# Side-chain swaps in a nanobody against the exodeoxyribonuclease 7 small subunit

The target was the small subunit of exodeoxyribonuclease 7 from Microbacteriaceae, part of a bacterial enzyme that degrades single-stranded DNA. The site was largely helical, with nonpolar side chains bordered by glutamates and loops. The binder was a 125-residue nanobody (VHH). All structures and binding effects were predicted by computation, and none was measured.

Target sequence: MASTPSTSRVSPGDAPTAGASTAGVSELSYEQARDELIRVVNDLEQGSSTLEQSLALWERGEALARRCEEWLIGAKARLDAARSASLSAANPGA

Starting nanobody sequence: QVQLVESGGGSVQAGGSLRLSCAASGQTGDIRLMGWFRQAPGKEREGVAALGSKKGRTYYADSVKGRFTVSLDNAKNTVYLQMNSLKPEDTALYYCAAFSRFGPTPDTLRMRTYWGQGTQVTVSA

Predicted structure:
Amino acid sequence: MASTPSTSRVSPGDAPTAGASTAGVSELSYEQARDELIRVVNDLEQGSSTLEQSLALWERGEALARRCEEWLIGAKARLDAARSASLSAANPGA
Amino acid sequence: QVQLVESGGGSVQAGGSLRLSCAASGQTGDIRLMGWFRQAPGKEREGVAALGSKKGRTYYADSVKGRFTVSLDNAKNTVYLQMNSLKPEDTALYYCAAFSRFGPTPDTLRMRTYWGQGTQVTVSA
């Protein structure tokens, strides 16, 4: 059981490679992701984590930040779709 | 709004030493964690060392403990990675990264990772 290495693959710049540190993030609401991101940032600021915990917190924080951005991008896409529908009615040659 | 610039890479023989620098500029007070990462050809990027920006605690991957030392010069906003007893397995492109708040106010919680351009380290047998 203790032989499962989950921390050797920290990659904060890319999509998470699916470790325990990012479990469940894809299912969080905007408010849940934001609130957990606040907790992750506070934990990193306190500096009490081990190496594995700090890298995992960094990876989870990156995933949470991306989740928050996905929600914002989705809202922007709905707004843009409504704007494009209005523009298509006014400018059919596009 | 953080910019990171690495320097100090180069070629050395096994057993040699190099010191990498990462100069941070912009809203550096928003940085919460800084770290060094590396990526060898055909491998995934991996964490090497990290440093908490507030208390200066340092953390190391097992593969580099006892050989690498990360440190911070607050006056210069520069993080260093001293690499001793280098091995061919340490050959990689080394990146500095910072996990930082961004935006116009410190109470607005937006986080992102800022990356440097990378500096090459080559260790010959």

Residues are numbered sequentially along each chain, without an antibody numbering scheme. In the starting model, the binder's CDR3 lay across the target's Leu37, Ile38, Val41, Leu44, Trp58, Gly61 and Glu62. CDR1 reached Val41, Glu45 and Trp58, while CDR2 met the stretch from Gln46 to Ser54. The framework touched Trp58 and the loop near the target's N terminus. Each candidate was made from, and compared with, the best design so far.

## F99R

The first candidate carried F99R in CDR3 and was expected to reduce affinity. The binder's Phe99 had rested against the target's Leu44, Trp58, Gly61 and Glu62. With arginine there, the nanobody could not be placed reliably, so no new contacts could be read. A flexible, charged chain was probably a poor substitute for a flat ring on this largely nonpolar patch, even with a glutamate nearby. The starting design was retained.

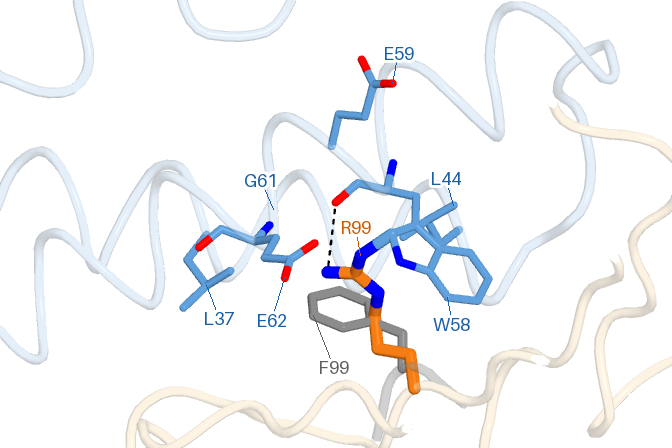
F99R is shown near the target's Leu44, Trp58, Gly61 and Glu62, with the old side chain in gray, the new one in orange and target residues in blue. Dashes in these pictures mark polar contacts in a single prediction; a bond that most other predictions lack is treated as absent in the text.

## A50I and A97Y

Pairing A50I in CDR2 with A97Y in CDR3 was expected to leave affinity about the same. The binder's Ala50 had made no consistent contact, whereas isoleucine reached the target's Ser54 and Leu55. Tyr97 lay against the target's Trp58, as alanine had. Elsewhere, the binder's Trp115 gained contact with Trp58, and its Lys55 left the target's Gln46. The larger side chains apparently fitted without a net benefit, and neither was kept.

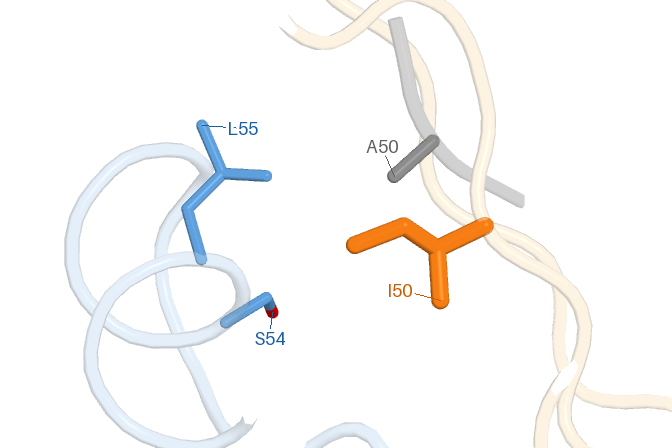
A50I is shown beside the target's Ser54 and Leu55.

## G35N

No appreciable change in affinity was expected from G35N in CDR1. The binder's Gly35 had only grazed the target's Trp58, and asparagine packed against it. However, the framework residue Phe37 lost its own contact with that tryptophan. One contact seemed simply to have replaced another, and the swap was set aside.

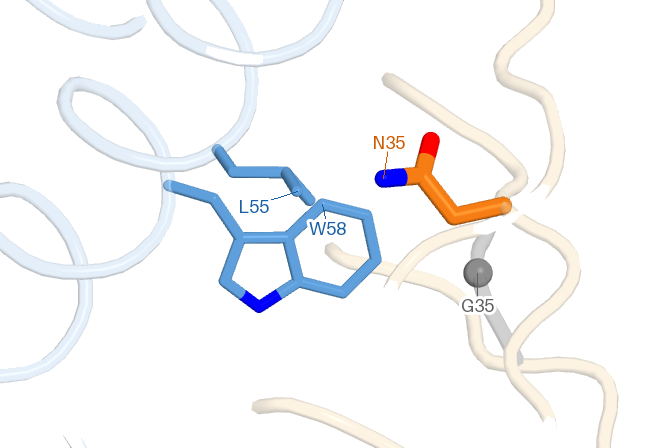
G35N is shown with the target's Leu55 and Trp58.

## F99R and T113D

Together, the CDR3 swaps F99R and T113D were expected to reduce affinity sharply. The binder's Thr113 had hydrogen-bonded to the target's Trp58 and Glu62 and packed against the tryptophan, a residue it shared with Phe99. This candidate had no dependable binding arrangement. Because it fared worse than F99R alone, T113D appeared to add a penalty. Aspartate lacks threonine's hydroxyl donor and methyl group, and it might also have been repelled by Glu62. Both swaps were discarded.

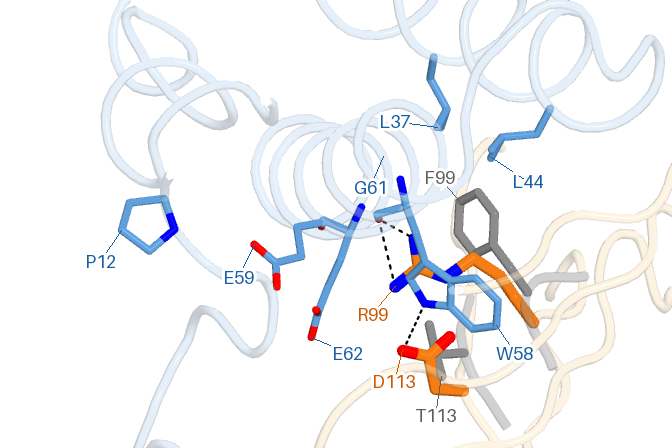
F99R and T113D are shown among target residues including Leu44, Trp58, Gly61 and Glu62.

## F99K and T113L

The next candidate combined F99K with T113L and was expected to reduce affinity. Its position on the target was uncertain. Lysine removed the ring that had covered the patch from Leu44 to Glu62, while leucine's side chain could not reproduce threonine's hydrogen bonds to Trp58 and Glu62. Either loss could have mattered, and their effects were not separated. The starting design remained the best so far.

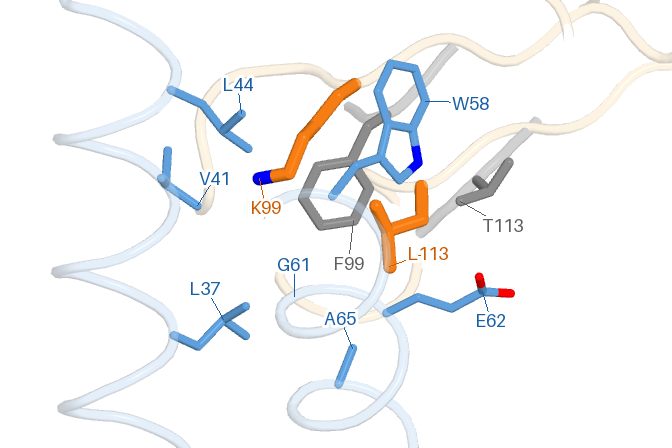
F99K and T113L are shown near the target's Val41, Leu44, Trp58, Gly61 and Glu62.

## T113Y

On its own, T113Y was expected to reduce affinity. The threonine's contacts with the target's Trp58 and Glu62 gave way to a complex that could not be modelled with confidence. Tyrosine retains a hydroxyl but holds it much farther from the backbone, at the end of a bulky ring. Along with the aspartate and leucine candidates, this suggested that the position suited a compact hydrogen-bonding side chain. Thr113 was kept.

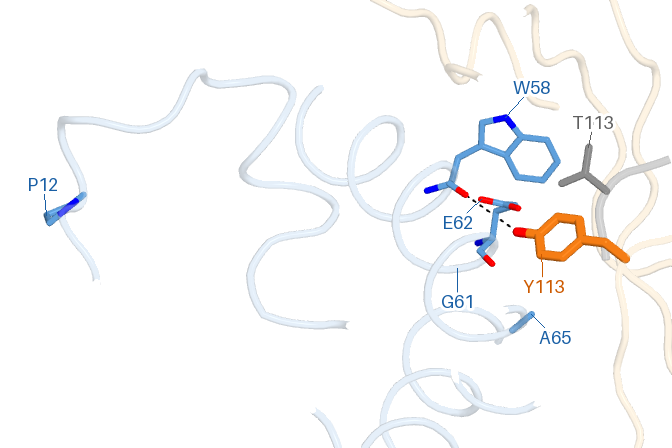
T113Y is shown near the target's Pro12, Trp58, Gly61 and Glu62.

## F99E

Introducing F99E was expected to reduce affinity. Again no reliable placement emerged once the phenylalanine was gone from the target's Leu44, Trp58, Gly61 and Glu62. Repulsion from Glu62 was possible, but positively charged replacements had also fared poorly. Loss of the nonpolar ring was the simpler common explanation, and the swap was dropped.

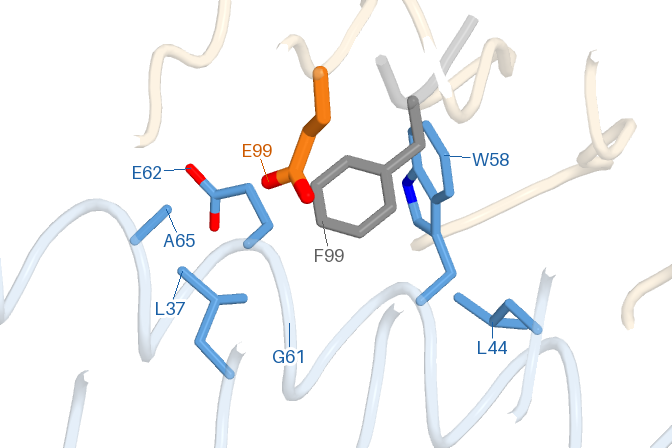
F99E is shown with target residues including Leu44, Trp58, Gly61 and Glu62.

## K55D

The CDR2 swap K55D was expected to enhance affinity. The binder's Lys55 had lain against the target's Gln46, whereas aspartate made no persistent contact, and the nanobody shifted on the target. Its Arg32 gave up Val41 and a salt bridge with Glu45 and moved onto Trp58. Its Phe99 also reached the target's Leu55, and its Arg101 met Val41.

Since the aspartate had no steady partner, local contacts did not explain the gain. Removing the long lysine may have let the nanobody settle differently. This candidate became the best design so far.

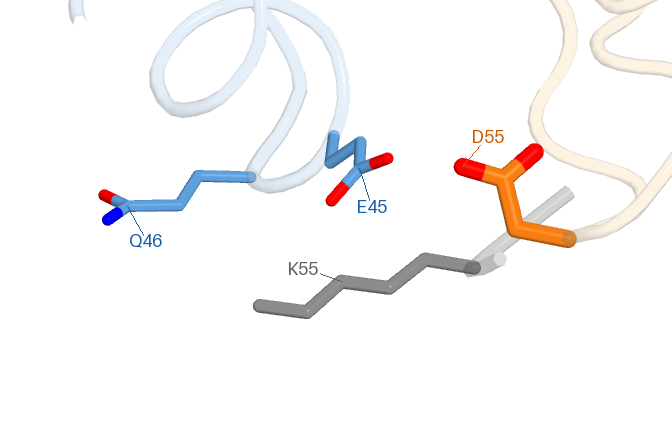
K55D is shown beside the target's Glu45 and Gln46.

## M111Y and R112F

A large reduction in affinity was expected when M111Y and R112F were made together in CDR3. In the shifted arrangement, the binder's Met111 had packed against the target's Trp58, Gly61 and Glu62, while Arg112 had only brushed Trp58 and Glu62. The candidate could not be positioned with any certainty. Adjacent aromatic rings may have crowded the loop against the helix, although neither swap could be blamed individually. Neither was carried forward.

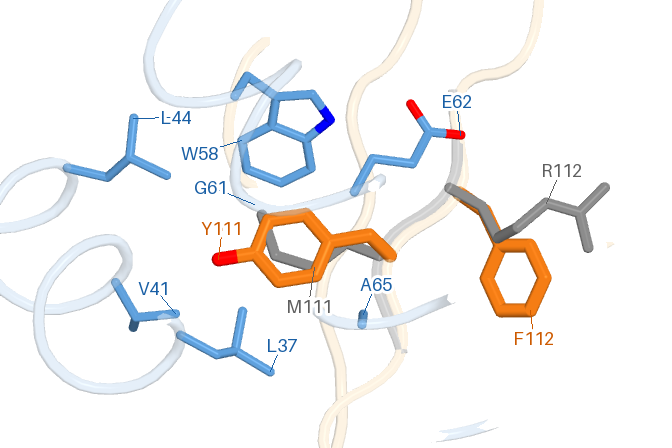
M111Y and R112F are shown near the target's Trp58, Gly61 and Glu62, with the candidate laid onto the earlier design's pose.

## S100A and L109F

Combining S100A and L109F, both in CDR3, was expected to enhance affinity. The binder's Ser100 had made marginal contact with the target's Trp58, and alanine made no lasting one. Leu109 had reached only the target's Leu37, whereas phenylalanine covered Leu37, Ile38 and Val41. A broad ring plausibly suited this cluster of branched nonpolar side chains, but the effect of L109F was not isolated.

The nanobody also moved again. Its Arg32 regained Val41 and the Glu45 salt bridge, and its Phe37 returned to Trp58. The contacts of Arg32 with Trp58, Phe99 with Leu55 and Arg101 with Val41 disappeared. Both swaps joined K55D in the best design so far.

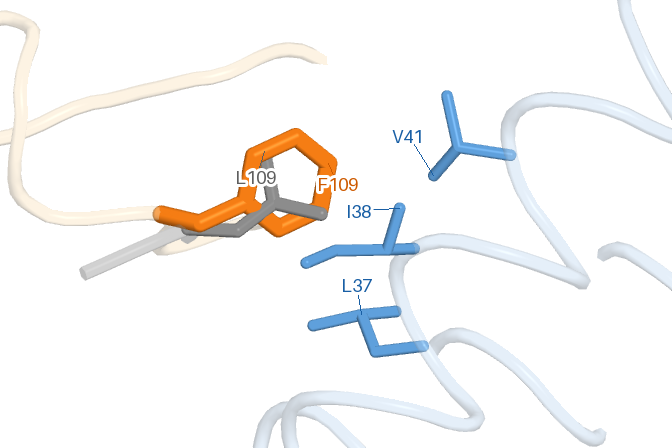
L109F is shown against the target's Leu37, Ile38 and Val41, with the old binder laid onto the new pose.

## R112Q

The single swap R112Q was expected to reduce affinity. The binder's Arg112 had no stable partner on the target at this stage, and glutamine only skimmed Trp58 and Glu62. The larger change was a shift that reversed the preceding one. The binder's Arg32 left Val41 and its Glu45 salt bridge for Trp58, Phe37 lost Trp58, and Phe99 and Arg101 again met the target's Leu55 and Val41, respectively. Arginine may have acted indirectly, through loop shape or attraction to the acidic surface, and it was retained.

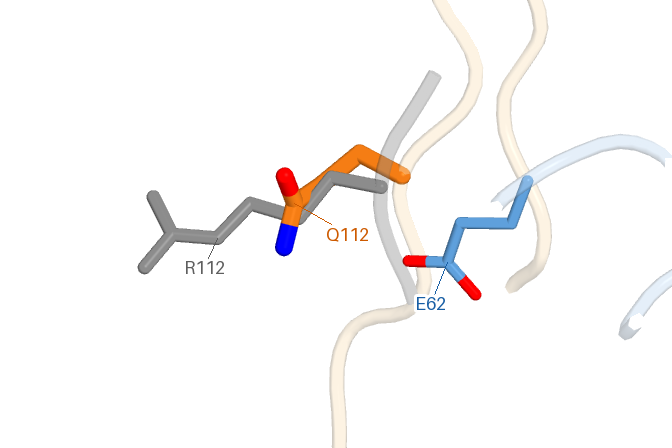
R112Q is shown near the target's Glu62, with the old binder laid onto the new pose.

## M111L

With M111L, the candidate was expected to have reduced affinity. The binder's Met111 had been lying against the target's Leu37 and Val41, but leucine sat on Trp58, Gly61 and Glu62 in a shifted complex. The binder's Arg32 again traded Val41 and the Glu45 salt bridge for Trp58, and its Phe37 lost Trp58. New contacts, between Phe99 and the target's Leu55 and from the Thr113 backbone to Glu62, evidently did not compensate. Methionine's unbranched, flexible chain may have fitted better, and it stayed.

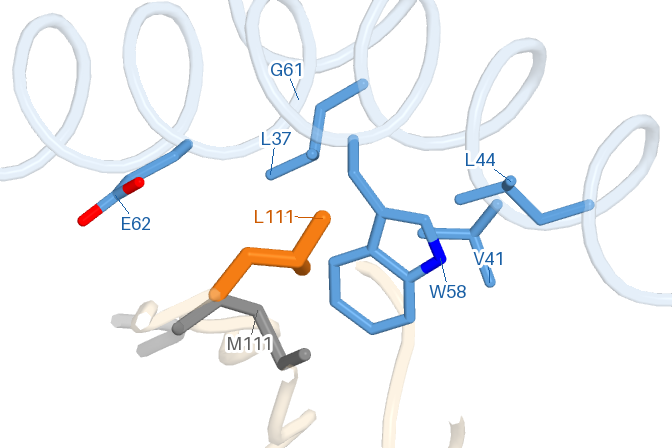
M111L is shown among the target's Leu37, Val41, Trp58, Gly61 and Glu62, with the old binder laid onto the new pose.

## F99N and F102H

The CDR3 pair F99N and F102H was expected to reduce affinity greatly. Phe99 had still occupied its patch around the target's Trp58, whereas Phe102 had hardly touched Glu69. No trustworthy arrangement was obtained after the swaps. Earlier results made the small, polar Asn99 the likelier cause, although a contribution from His102 could not be excluded. Both swaps were left out.

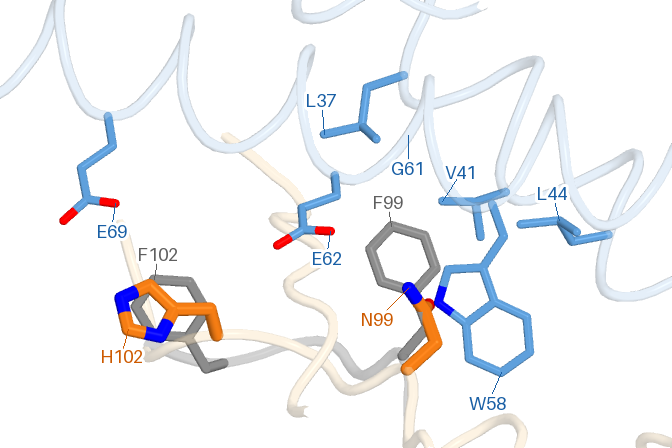
F99N and F102H are shown with target residues including Leu44, Trp58, Glu62 and Glu69.

## D55N

Returning to CDR2, D55N was expected to enhance affinity. The binder's Asp55 had by then been in light contact with the target's Glu45, Gln46 and Gly47. Asparagine formed a hydrogen bond to the backbone of Glu45. Its amide is about the size of aspartate's carboxylate but is neutral and can donate to a backbone carbonyl. A short donor therefore seemed to suit this helix end better than either the acid or the long lysine. The candidate became the best design so far.

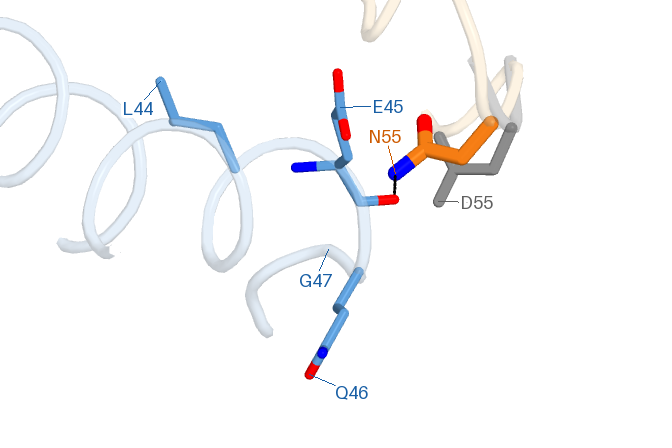
D55N is shown beside the target's Leu44, Glu45, Gln46 and Gly47, with the old binder laid onto the new pose.

## L33M and R110T

Affinity was expected to remain essentially unchanged with L33M in CDR1 and R110T in CDR3. The binder's Leu33 had contacted the target's Trp58, and methionine extended this to Leu44 and Ser54. Meanwhile, Arg110's salt bridge with the target's Glu69 was replaced by glancing contacts between threonine and Leu37 and Ala65. Added packing may have offset the lost charge pair, or both changes may have mattered little. The pair was not adopted.

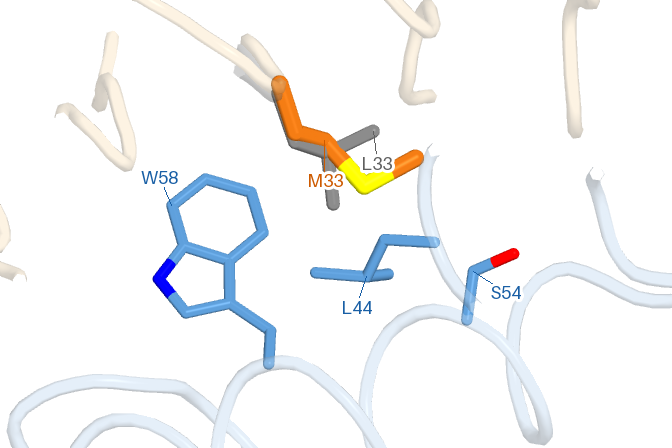
L33M is shown with the target's Leu44, Ser54 and Trp58.

## L33M and R112Q

When L33M was paired with R112Q, a steep reduction in affinity was expected. The nanobody shifted, and Met33 only grazed the target's Ser54 and Leu55, losing the Trp58 contact that leucine had made. Gln112 lightly touched Trp58 and Glu62, where arginine had made no regular contact. The binder's Arg32 moved from Val41 and Glu45 to Trp58, while its Tyr59 gained Ser54 and its Arg101 gained Val41.

The movement resembled that seen with R112Q alone, implicating that swap, though L33M may have deepened the loss. Neither was kept.

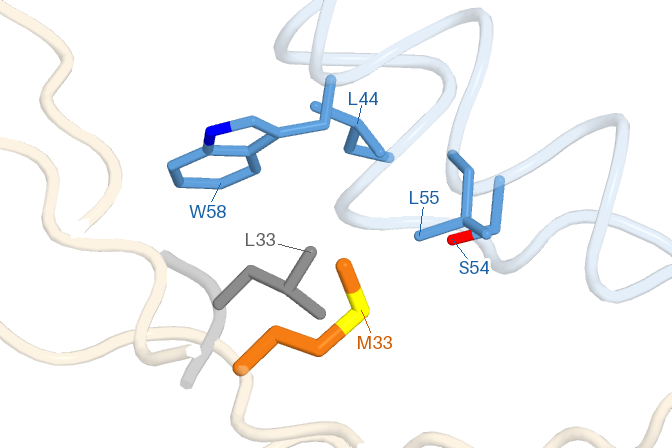
L33M is shown near the target's Leu44, Ser54, Leu55 and Trp58.

## F99L

The swap F99L was expected to reduce affinity substantially. Leucine held on to the target's Trp58 but lost phenylalanine's contacts with Leu44, Gly61 and Glu62. Elsewhere, the backbone of the binder's Asp107 hydrogen-bonded to the target's Tyr30, and its Met111 reached Ala65. Nonpolar character alone was apparently insufficient at position 99. The breadth and flatness of the ring offered an explanation consistent with every replacement tried, and phenylalanine remained.

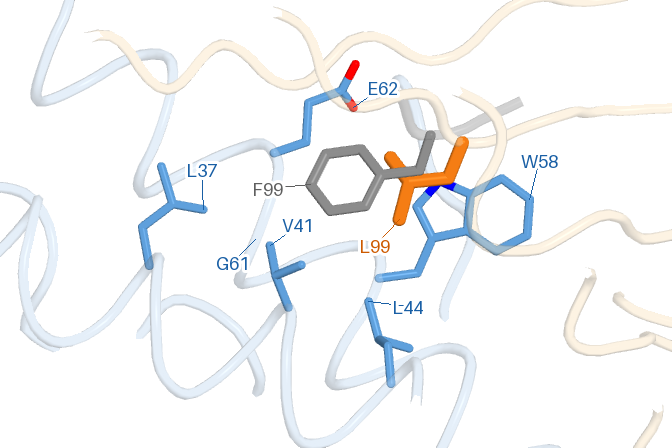
F99L is shown among target residues including Leu44, Trp58, Gly61 and Glu62.

## N55H and M111L

A candidate bearing N55H and M111L was expected to show much reduced affinity. His55 lost asparagine's hydrogen bond to the target's Glu45 backbone and merely brushed Leu44 and Glu45. Leu111 kept the target's Leu37 but exchanged Val41 for Trp58, Gly61 and Ala65.

The binder also lost Arg32's contact with Val41, Lys54's packing against Glu45 and Tyr59's hydrogen bond to the Ser48 backbone. In return, its Arg57 bonded to the Gly47 backbone, Arg101 paired with Glu45 and Pro106 met Ile38. Histidine may have been too bulky, but M111L had already been unfavorable alone. Both swaps were rejected.

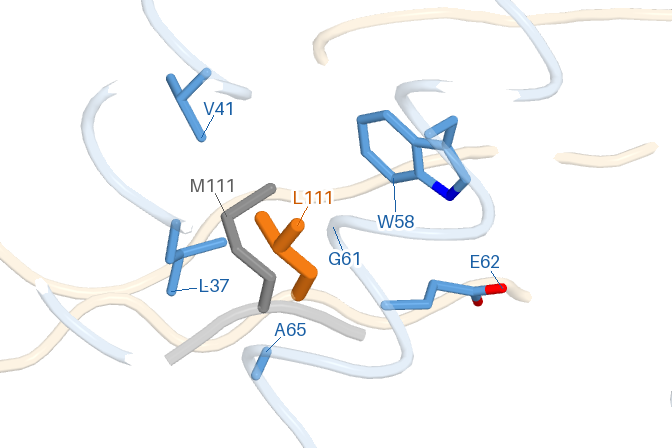
M111L is shown with the target's Leu37, Val41, Trp58, Gly61 and Ala65.

## M111L with Asn55 present

Made alone in the Asn55 design, M111L was expected to reduce affinity severely. Leucine contacted the target's Leu37 and Val41, just as methionine had, but the surrounding interface suffered. The binder's Arg32 and Phe109 both lost Val41, and its Arg110 lost the salt bridge with Glu69. The branched side chain may have disturbed how its neighbors lay on the helix. This swap could by itself account for a loss as large as the preceding candidate's, leaving histidine's effect unresolved. Met111 was retained.

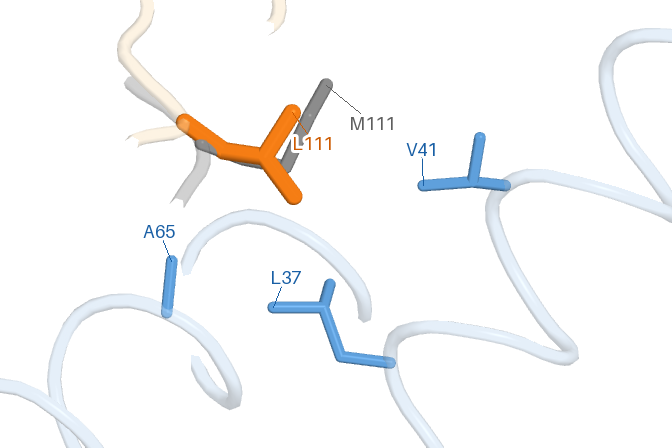
M111L is shown beside the target's Leu37, Val41 and Ala65.

## The final design

The best design overall came from the D55N candidate and differed from the start by K55N, S100A and L109F. It was expected to have greatly enhanced affinity relative to the starting nanobody, although confidence in its modelled interface was only moderate.

Final nanobody sequence: QVQLVESGGGSVQAGGSLRLSCAASGQTGDIRLMGWFRQAPGKEREGVAALGSKNGRTYYADSVKGRFTVSLDNAKNTVYLQMNSLKPEDTALYYCAAFARFGPTPDTFRMRTYWGQGTQVTVSA

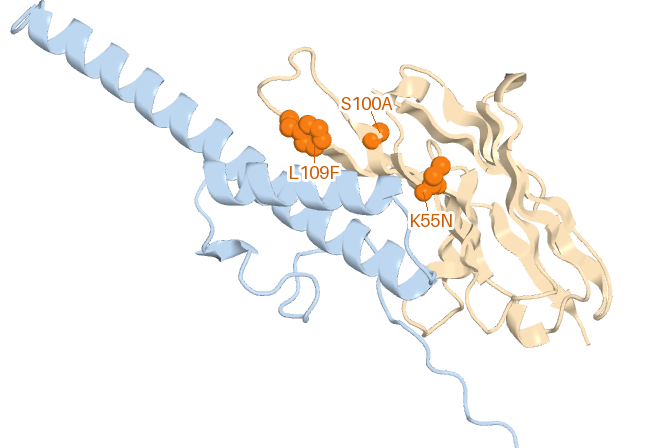
The whole final complex is shown with the target in pale blue, the binder in pale orange and side chains that differ from the start as orange spheres.

## What the predictions favored against this target

The predictions favored a nonpolar center around the target's Trp58. The binder's Phe99 spanned Leu44, Trp58, Gly61 and Glu62, and the compact Thr113 supplied hydrogen bonds to Trp58 and Glu62. Leu33, Phe37 and Ala97 of the binder also surrounded the tryptophan. On the target's Leu37, Ile38 and Val41 patch, the preferred combination was an unbranched methionine at binder position 111 and an aromatic ring at 109, the latter tested only alongside Ala100.

At the rim, the predictions favored a short, neutral hydrogen-bond donor at binder position 55, facing the target's Glu45 backbone. The binder's Arg32 and Lys54 paired with Glu45 and its Arg110 with Glu69, while Arg57 and Tyr59 bonded to the Ser48 backbone. In the framework, Glu44 and Arg45 held the target's Arg9 and Ser11. These supporting contacts were not tested one at a time.

The changes to avoid were charged, polar or smaller side chains at binder position 99, acidic or bulky ones at 113, leucine at 111 and replacement of Arg112, which mattered despite having no steady contact. Extra bulk at positions 35, 50 and 97 brought no predicted gain. Even a conservative swap that kept its own contacts could be costly when its neighbors lost theirs.